Biochemist: The target is a GntR family transcriptional regulator from Actinomycetes: MIDYRIDRGSGVPAYVQIIEQTERALRMGTLRVGDKLPTAREVVAATAINPNTVLRAYRDLEQAGLVELRRGLGTFVTRSLARPGSEDDSPLRQEVTGWVARARTAGLERADVLALVTAVLDAHDNEQDSGIPGDRDRKKEEDA

The starting antibody Fv, numbered sequentially along each chain, is: VH: EVQLQESGPSLVKPSQTLSLTCSVTGDSVADGLWSWIRKFPGNKLEYMGYILEDDFTVYHPSLKSRISITRDTSKNQYYLQLNSVTTEDTATYYCASEEDGVWGAGTTVTVSS VL: DIVLTQSPATLSVTPGDSVSLSCRASQSIHDALHWYQQKSHESPRLLIKYASELESGIPSRFSGSGSGTDFTLSINSVETEDFGMYFCQQVHAVLSTFGGGTKLEIK

Predicted structure:
């Protein structure tokens, strides 16, 4: 059963946080087709958010084709977002797990890890888009 | 189409228990979000509480010692019980399906000797 | 408790005027705010969900805006059927609260 964690102080609405955590679990393969989501009761008891917020998030997930609301039975996953490289037992997952442990030992906090991964992804995307690293150098970016 | 209708007494004496019924058609009370809300003289609205699946309830803190919300799925009804009423409980009482955005017509209850 | 403060308490207008009603929350509720209309002897009627989503069947002259703590209900060219009470409701906390209402009346 997925365990939702709501940051009430964040700038992200609670229903978006539920949707994002559900999608992450679907991509990582920890939430699989046929799995049941927590009931609105269970989420309210755990997070103290308004039940309308939970129900809104679940309706949006159903609209996206990821879950199905079955009256009297609950909400069930109908579609996976998992990719072969991101599953629990994949080599890439194992490499990232080891890397995160090293990053934490080096003193990187969650925000540092996210910033670093984002920067590396951005650099990789630019390299693939351009093919010529110097083509977009200096002029515009230094003024920005 | 979902419809809700409140029923119960219009006059209750102080210290007695107020009991109201919400009859629902067009949807099942067995799941979803079912609430009781009241409007005082002077147009102030107060959210009294709600019931979810497995009879899980959440109540307004000022009412918690004397309120009960229950349901009967075989009759497709849910209920408000408010114990030890005073004249300050005089209000129009509404049941509501917030999922469907539908309120009952309301029933006015006067607490008076 | 999340306190919702509605202003003005009363707004007197002539049909055809455009008006804005304010609802201010005591803490951030993101977009978790609904707007209701209630006419005399009627139940509340949902107008706007989640700050800006117009409810099905509500005329397009109604619109909602805002996020965080400051929210506005706008009525473009008020019609005679629009006079009545308007309430905001937060759906952020485990229990909802309502604003004190704005009375929209004919000048």
């Amino acid at each position: 059963m997925i365990d939702y964690r709501i940051d009430r102080g964040s700038g992200v609405p609670a229903y978006v946080q539920i949707i994002e955590q559900t999608e992450r679990a679907l991509r990582m393969g920890t939430l699989r087709v046929g799995d049941k989501l927590p009931t609105a009761r269970e989420v309210v008891a755990a997070t103290a958010i308004n039940p309308n917020t939970v129900l809104r998030a679940y309706r949006d997930l159903e609209q996206a084709g990821l879950v199905e609301l079955r009256r009297g039975l609950g909400t069930f996953v109908t579609r996976s977002l998992a990719r072969p490289g991101s599953e629990d037992d994949s080599p890439l997952r194992q490499e990232v797990t080891g890397w995160v442990a090293r990053a934490r030992t080096a003193g990187l906090e969650r925000a540092d890890v996210l910033a670093l991964v984002t920067a590396v992804l951005d650099a990789h995307d630019n390299e693939q888009d351009s093919g010529i690293p110097g083509d977009r150098d200096r002029k515009k970016e230094e003024d920005a | 189409e979902v419809q809700l209708q409140e029923s119960g007494p219009s006059l209750v004496k102080p210290s007695q228990t107020l009991s109201l019924t919400c009859s629902v058609t067009g949807d099942s009370v067995a799941d979803g979000l079912w609430s009781w809300i009241r409007k005082f003289p002077g147009n102030k609205l107060e959210y009294m509480g709600y019931i979810l699946e497995d009879d899980f309830t959440v109540y307004h803190p000022s009412l918690k010692s004397r309120i009960s919300i229950t349901r009967d799925t075989s009759k497709n009804q849910y209920y408000l019980q408010l114990n030890s009423v005073t004249t300050e409980d005089t209000a129009t009482y509404y049941c509501a399906s917030e999922e469907d955005g539908v309120w009952g017509a309301g029933t006015t209850v006067t607490v008076s000797s | 408790d999340i306190v919702l403060t509605q202003s003005p308490a009363t707004l007197s207008v002539t049909p055809g005027d455009s008006v804005s009603l304010s609802c201010r929350a005591s803490q951030s509720i993101h977009d978790a705010l609904h707007w209701y209309q209630q006419k005399s002897h009627e139940s509340p009627r949902l107008l706007i969900k989640y700050a800006s989503e117009l409810e099905s069947g509500i005329p397009s002259r109604f619109s909602g805006s805002g996020s965080g703590t400051d929210f506005t209900l706008s009525i473009n060219s008020v019609e005679t059927e629009d006079f009545g009470m308007y309430f905001c409701q937060q759906v952020h906390a485990v229990l909802s609260t309502f604003g004190g209402g704005t009375k929209l009346e004919i000048k």

Structural biologist: Every structure and binding effect here is computed, not measured.

Biochemist: What does heavy-chain L33I + light-chain D31H do?

Structural biologist: It is predicted to be harmless, with no real gain. In CDR-H1, isoleucine keeps leucine's contact with target P51 and adds N52 and L55. In CDR-L1, histidine gives up the salt bridge to target R56, so the effects may cancel.

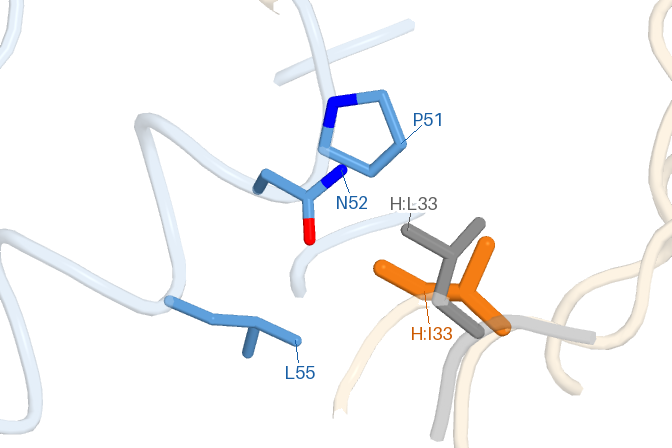
Heavy-chain L33I near target P51, N52 and L55, with the old side chain gray, the new orange and target residues blue. Throughout, dashed lines are the polar contacts of just the one model drawn; the discussion ignores those that don't recur across predictions.

Biochemist: And heavy-chain F56W + light-chain S96D?

Structural biologist: The prediction is essentially unchanged, so the start remains the incumbent. The larger CDR-H2 ring adds target V44 to its contacts with R41 and A45. In CDR-L3, aspartate hydrogen-bonds to target N50 as serine does.

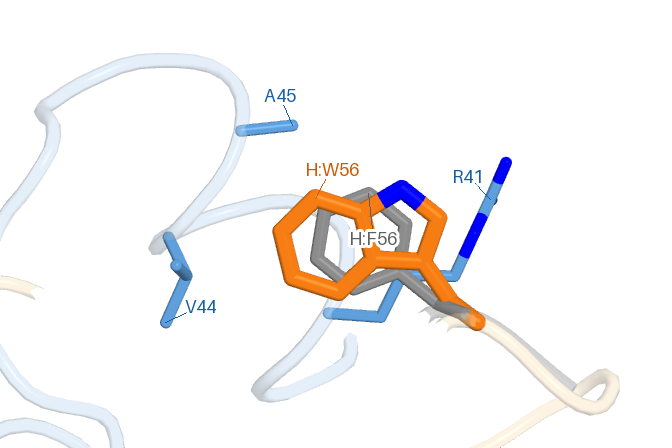
Heavy-chain F56W beside target R41, V44 and A45.

Biochemist: What about heavy-chain D31R + E53S?

Structural biologist: That is a predicted loss. Arginine lies against target L69 and R71 but lacks aspartate's hydrogen bond to the G72 backbone, while serine loses glutamate's faint contact with target T39 and R41. Removing two acids near arginines plausibly costs attraction.

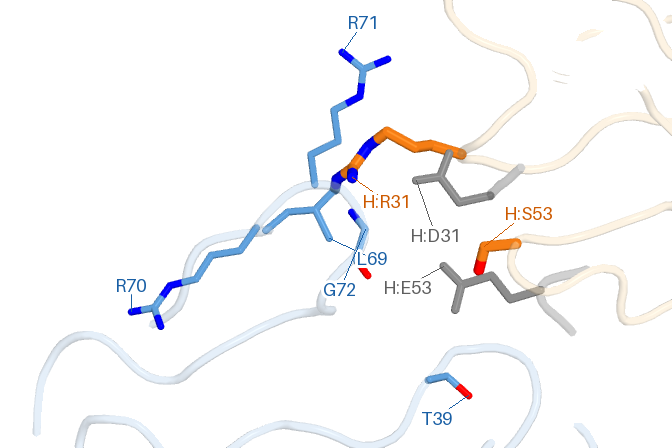
Heavy-chain D31R + E53S near target T39, R71 and G72.

Biochemist: How does heavy-chain L33E + light-chain Y50K + V91T fare?

Structural biologist: It is computed to be strongly unfavorable, with no reliable bound arrangement. Possibly glutamate suits target P51 poorly, and lysine is repelled by target R56, where tyrosine rests in the incumbent.

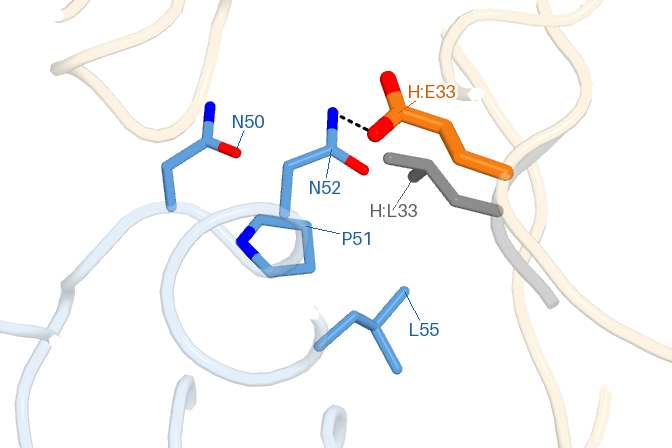
Heavy-chain L33E with target N50, P51, N52 and L55.

Biochemist: Take light-chain D31W + V91A + V94I.

Structural biologist: The combination is predicted to be harmful. Tryptophan trades the salt bridge with target R56 for contact with P13, which light-chain H30 no longer covers. Alanine keeps the backbone hydrogen bond to target T53, and isoleucine settles against V44 and A48, which valine only grazes. The CDR-L1 changes may outweigh that closer fit.

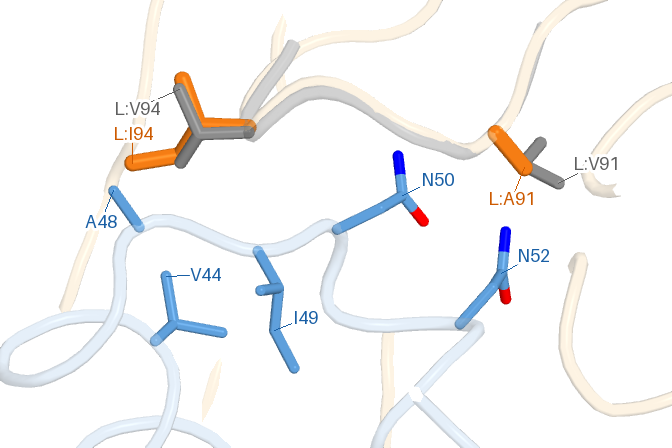
Light-chain V94I + V91A near target V44, A48 and N52.

Biochemist: What happens with heavy-chain L33F + light-chain H30F?

Structural biologist: This mutant brings a predicted gain and becomes the incumbent. Heavy-chain F33 extends from target P51 to N52. Light-chain F30 gives up a hydrogen bond to the target S10 backbone but covers G11, V12 and P13. Broader nonpolar contact seems to outweigh that loss, along with two lost CDR-L3 backbone bonds and heavy-chain E99's salt bridge to target R59.

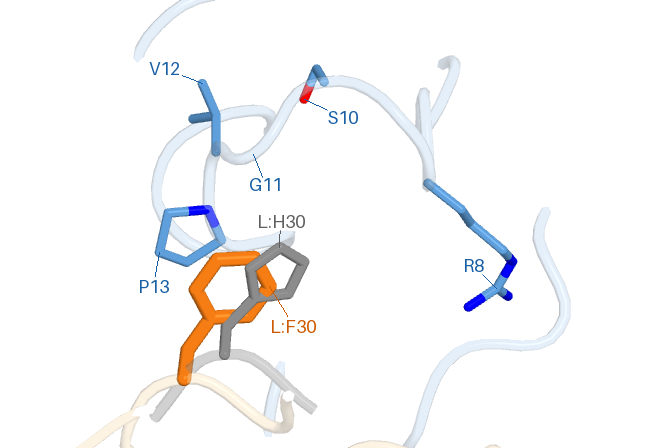
Light-chain H30F beside target S10, G11, V12 and P13.

Biochemist: From there, heavy-chain F33S + light-chain Y50W?

Structural biologist: It is computed to be unfavorable. Serine retains target P51 but loses N52. In CDR-L2, tryptophan touches target N52 and R56, yet lacks tyrosine's hydrogen bond to the N52 backbone. Either could be responsible.

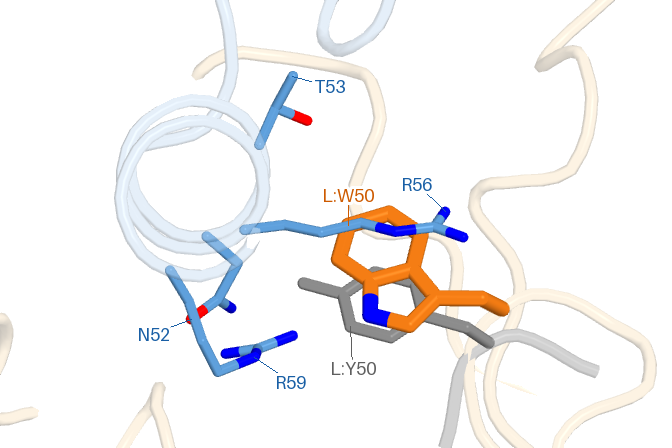
Light-chain Y50W near target N52 and R56.

Biochemist: And heavy-chain E99N + light-chain D31E?

Structural biologist: A loss is predicted. The longer light-chain acid keeps the salt bridge to target R56 and adds P13 and Y15, but the CDR-H3 asparagine scarcely reaches target L55. Neighboring contacts with target V44 and I49 also disappear, perhaps outweighing two regained hydrogen bonds to N50.

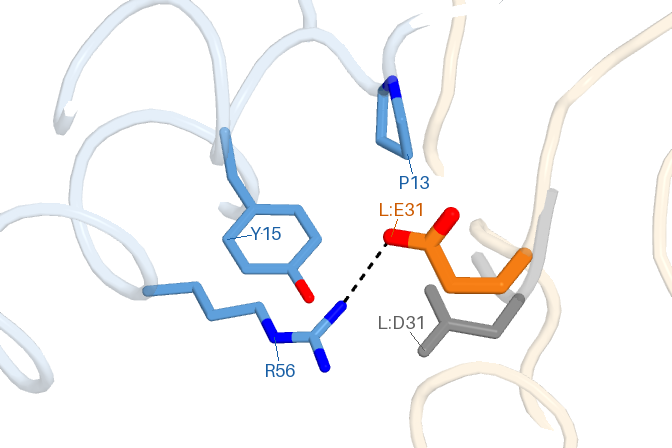
Light-chain D31E with target P13, Y15 and R56.

Biochemist: What of light-chain A32N + V91I + V94I?

Structural biologist: These are predicted to be helpful, and all three enter the incumbent. N32 brushes target R56, which alanine misses, while I91 only skims target N50, N52 and T53, where valine rests against N52. I94 contacts target V44 and A48 instead of A48 and I49. That nonpolar fit may help, though V94I also appears in an earlier predicted loss.

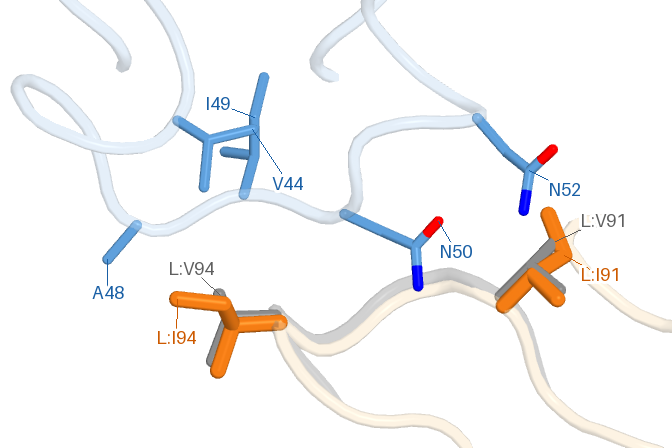
Light-chain V94I + V91I near target V44, A48, I49 and N52.

Biochemist: How about heavy-chain F56W + light-chain F30V + D31E?

Structural biologist: The result is a predicted loss. Tryptophan again adds target V44, but valine keeps only P13 of the three loop residues phenylalanine covers. The new glutamate loses the salt bridge to target R56, although light-chain E53 forms one. The weakened CDR-L1 contacts are a plausible cause.

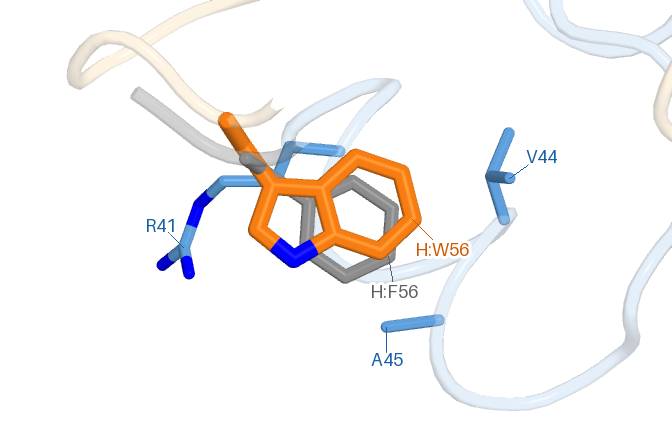
Heavy-chain F56W against target R41, V44 and A45.

Biochemist: Consider light-chain F30R + I91V + A93S.

Structural biologist: That mutant is computed to be unfavorable. Arginine hydrogen-bonds to the backbone of target S10 and G11 but loses V12. Valine returns to target N52, and serine preserves the backbone bond to N50. Light-chain K49 now sits near target R59, so repulsion may contribute.

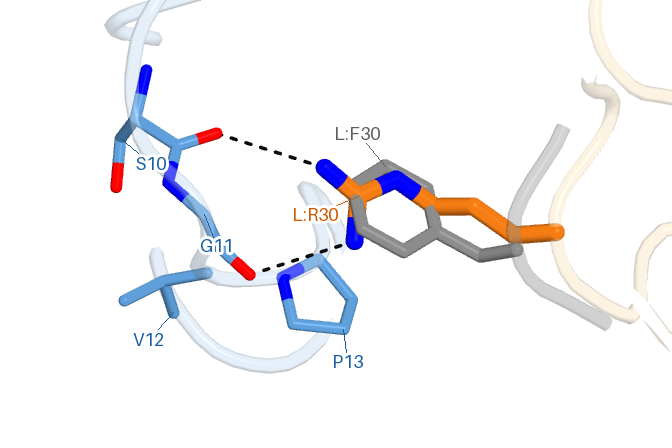
Light-chain F30R beside target S10, G11, V12 and P13.

Biochemist: What does heavy-chain F33L + D54N + F56Q do?

Structural biologist: It gives a large predicted loss, and the antibody cannot be placed with confidence. The mutations remove the ring on target P51, the acid paired with R41, and the ring on R41 and A45. Together, that probably strips too much from the heavy-chain grip.

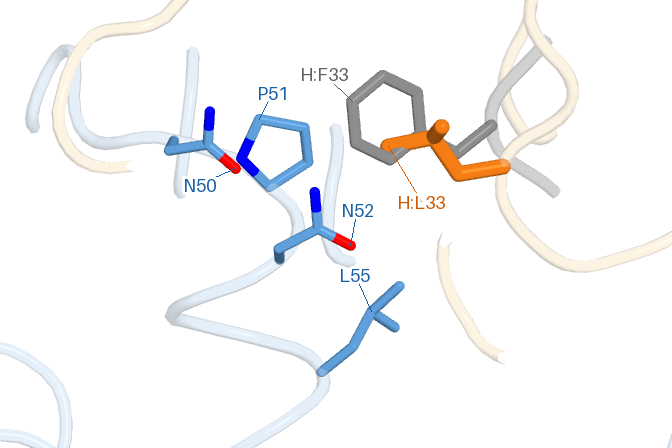
Heavy-chain F33L with target N50, P51, N52 and L55.

Biochemist: And heavy-chain F33W + F56W + light-chain I94N?

Structural biologist: This is predicted to be very harmful. W33 adds target L55 and W56 keeps R41 and A45, but N94 loses target V44. Heavy-chain L52 leaves target P51, and heavy-chain E98 loses its hydrogen bond to N52. Crowding at position 33, or a polar group on a nonpolar patch, could explain it.

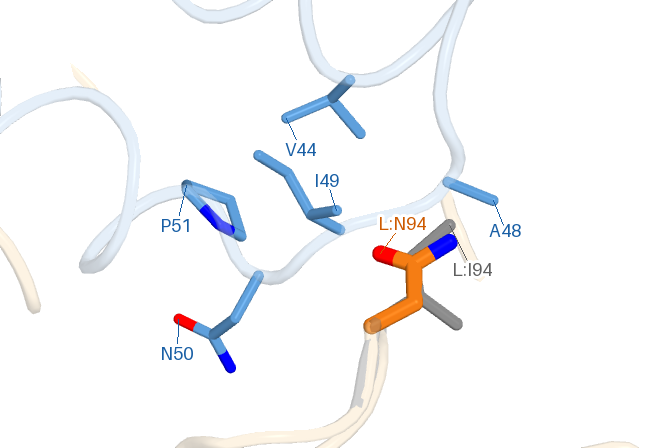
Light-chain I94N near target V44, A48 and I49.

Biochemist: What about heavy-chain D31S + Y50S + light-chain Y50F?

Structural biologist: The computed effect is strongly unfavorable. Neither serine holds a stable contact, so tyrosine's packing on target P51 is gone. Phenylalanine stays against target R56 but has no hydroxyl for the N52 backbone, and heavy-chain E98 also releases N52. This suggests the contacts around target P51 and N52 matter collectively.

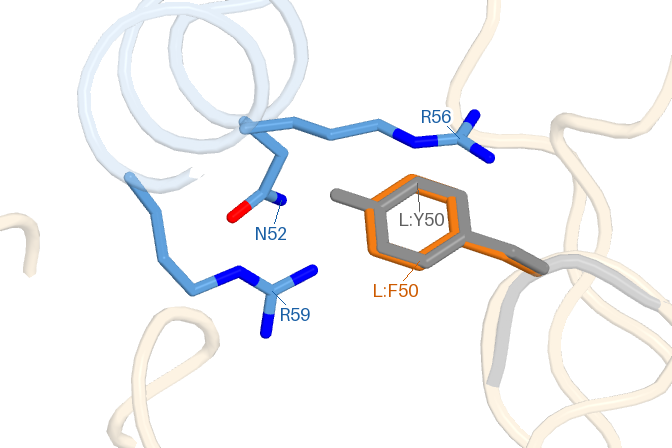
Light-chain Y50F with target N52, R56 and R59.

Biochemist: How does heavy-chain F33L + light-chain Y50L do?

Structural biologist: It comes out as a predicted loss. The heavy-chain leucine keeps target P51 and the light-chain leucine keeps R56, but both lose N52, again hinting at that residue's importance.

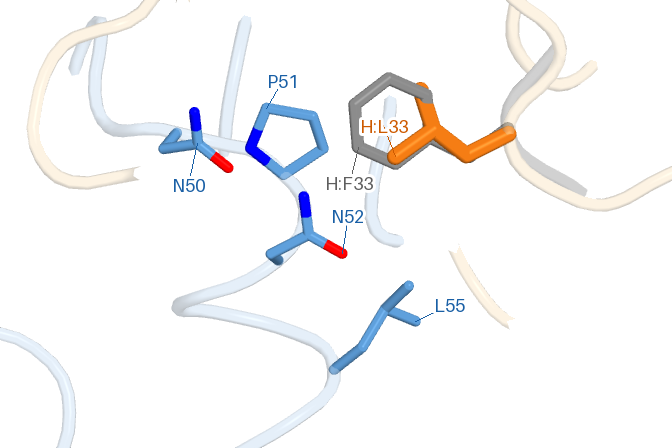
Heavy-chain F33L near target P51 and N52.

Biochemist: Take heavy-chain D31Q + E53Y + F56D.

Structural biologist: A large loss is predicted, with no trustworthy placement. In the incumbent, D31 only grazes target G72, whereas E53 hydrogen-bonds to the R41 backbone and F56 covers R41 and A45. The two CDR-H2 mutations are therefore the likelier causes.

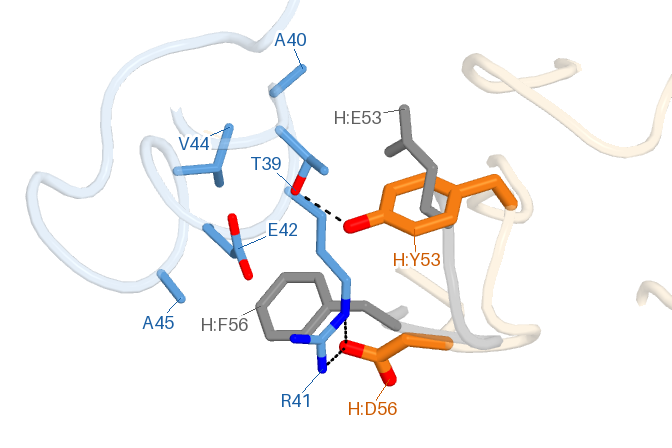
Heavy-chain E53Y + F56D beside target R41, V44 and A45.

Biochemist: And light-chain F30D + N32D?

Structural biologist: It is predicted to be harmless but no improvement, so the incumbent stays. D30 keeps only target P13, while D32 turns a glancing contact with target R56 into a salt bridge, which may compensate.

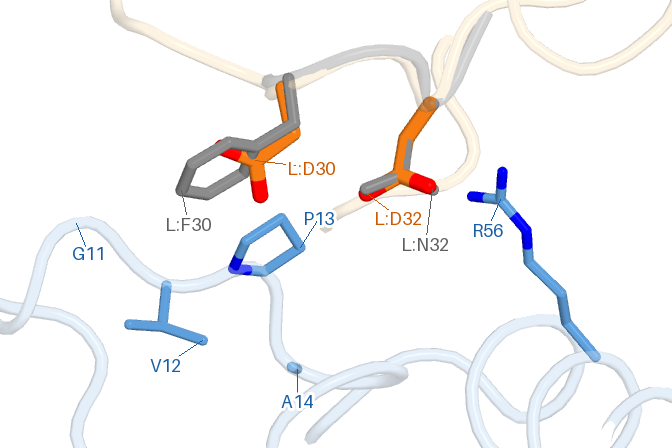
Light-chain F30D + N32D near target G11, V12, P13 and R56.

Biochemist: Which design is best overall?

Structural biologist: The one carrying heavy-chain L33F + light-chain H30F + A32N + V91I + V94I. It shows a large predicted gain over the start, with a moderately confident interface.

Its sequence is: VH: EVQLQESGPSLVKPSQTLSLTCSVTGDSVADGFWSWIRKFPGNKLEYMGYILEDDFTVYHPSLKSRISITRDTSKNQYYLQLNSVTTEDTATYYCASEEDGVWGAGTTVTVSS VL: DIVLTQSPATLSVTPGDSVSLSCRASQSIFDNLHWYQQKSHESPRLLIKYASELESGIPSRFSGSGSGTDFTLSINSVETEDFGMYFCQQIHAILSTFGGGTKLEIK

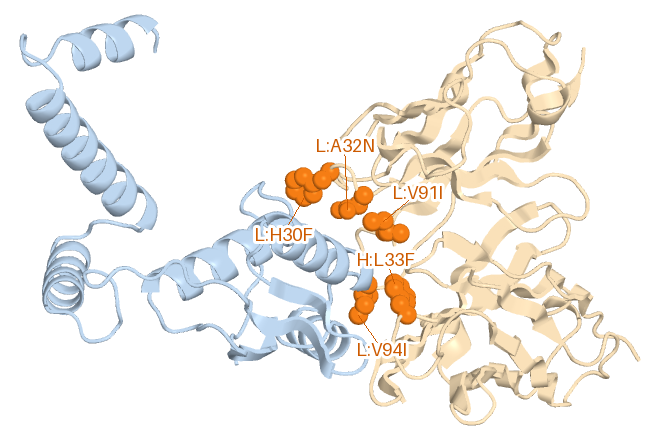
The final complex, with target pale blue, antibody pale orange and side chains that differ from the start as orange spheres.

Biochemist: What does this target want from a binder?

Structural biologist: Every mutant combines mutations, so individual preferences are inferred. The predictions favor heavy-chain F33 and Y50 against target P51, with heavy-chain E98 and light-chain Y50 hydrogen-bonding to N52. They favor nonpolar cover on the target's R41 to A48 stretch, from heavy-chain L52, an aromatic at heavy-chain 56 and light-chain I94. Light-chain F30 suits the target's G11 to P13 loop, though aspartate is tolerated alongside light-chain D32.

Acids face the target's arginines: heavy-chain D27 at R71, heavy-chain D54 at R41 and light-chain D31 at R56. The predictions argue against placing positive charge near those arginines, putting polar side chains at heavy-chain 33 or 56, or replacing either chain's Y50. Extra contacts from larger side chains bring no dependable predicted gain.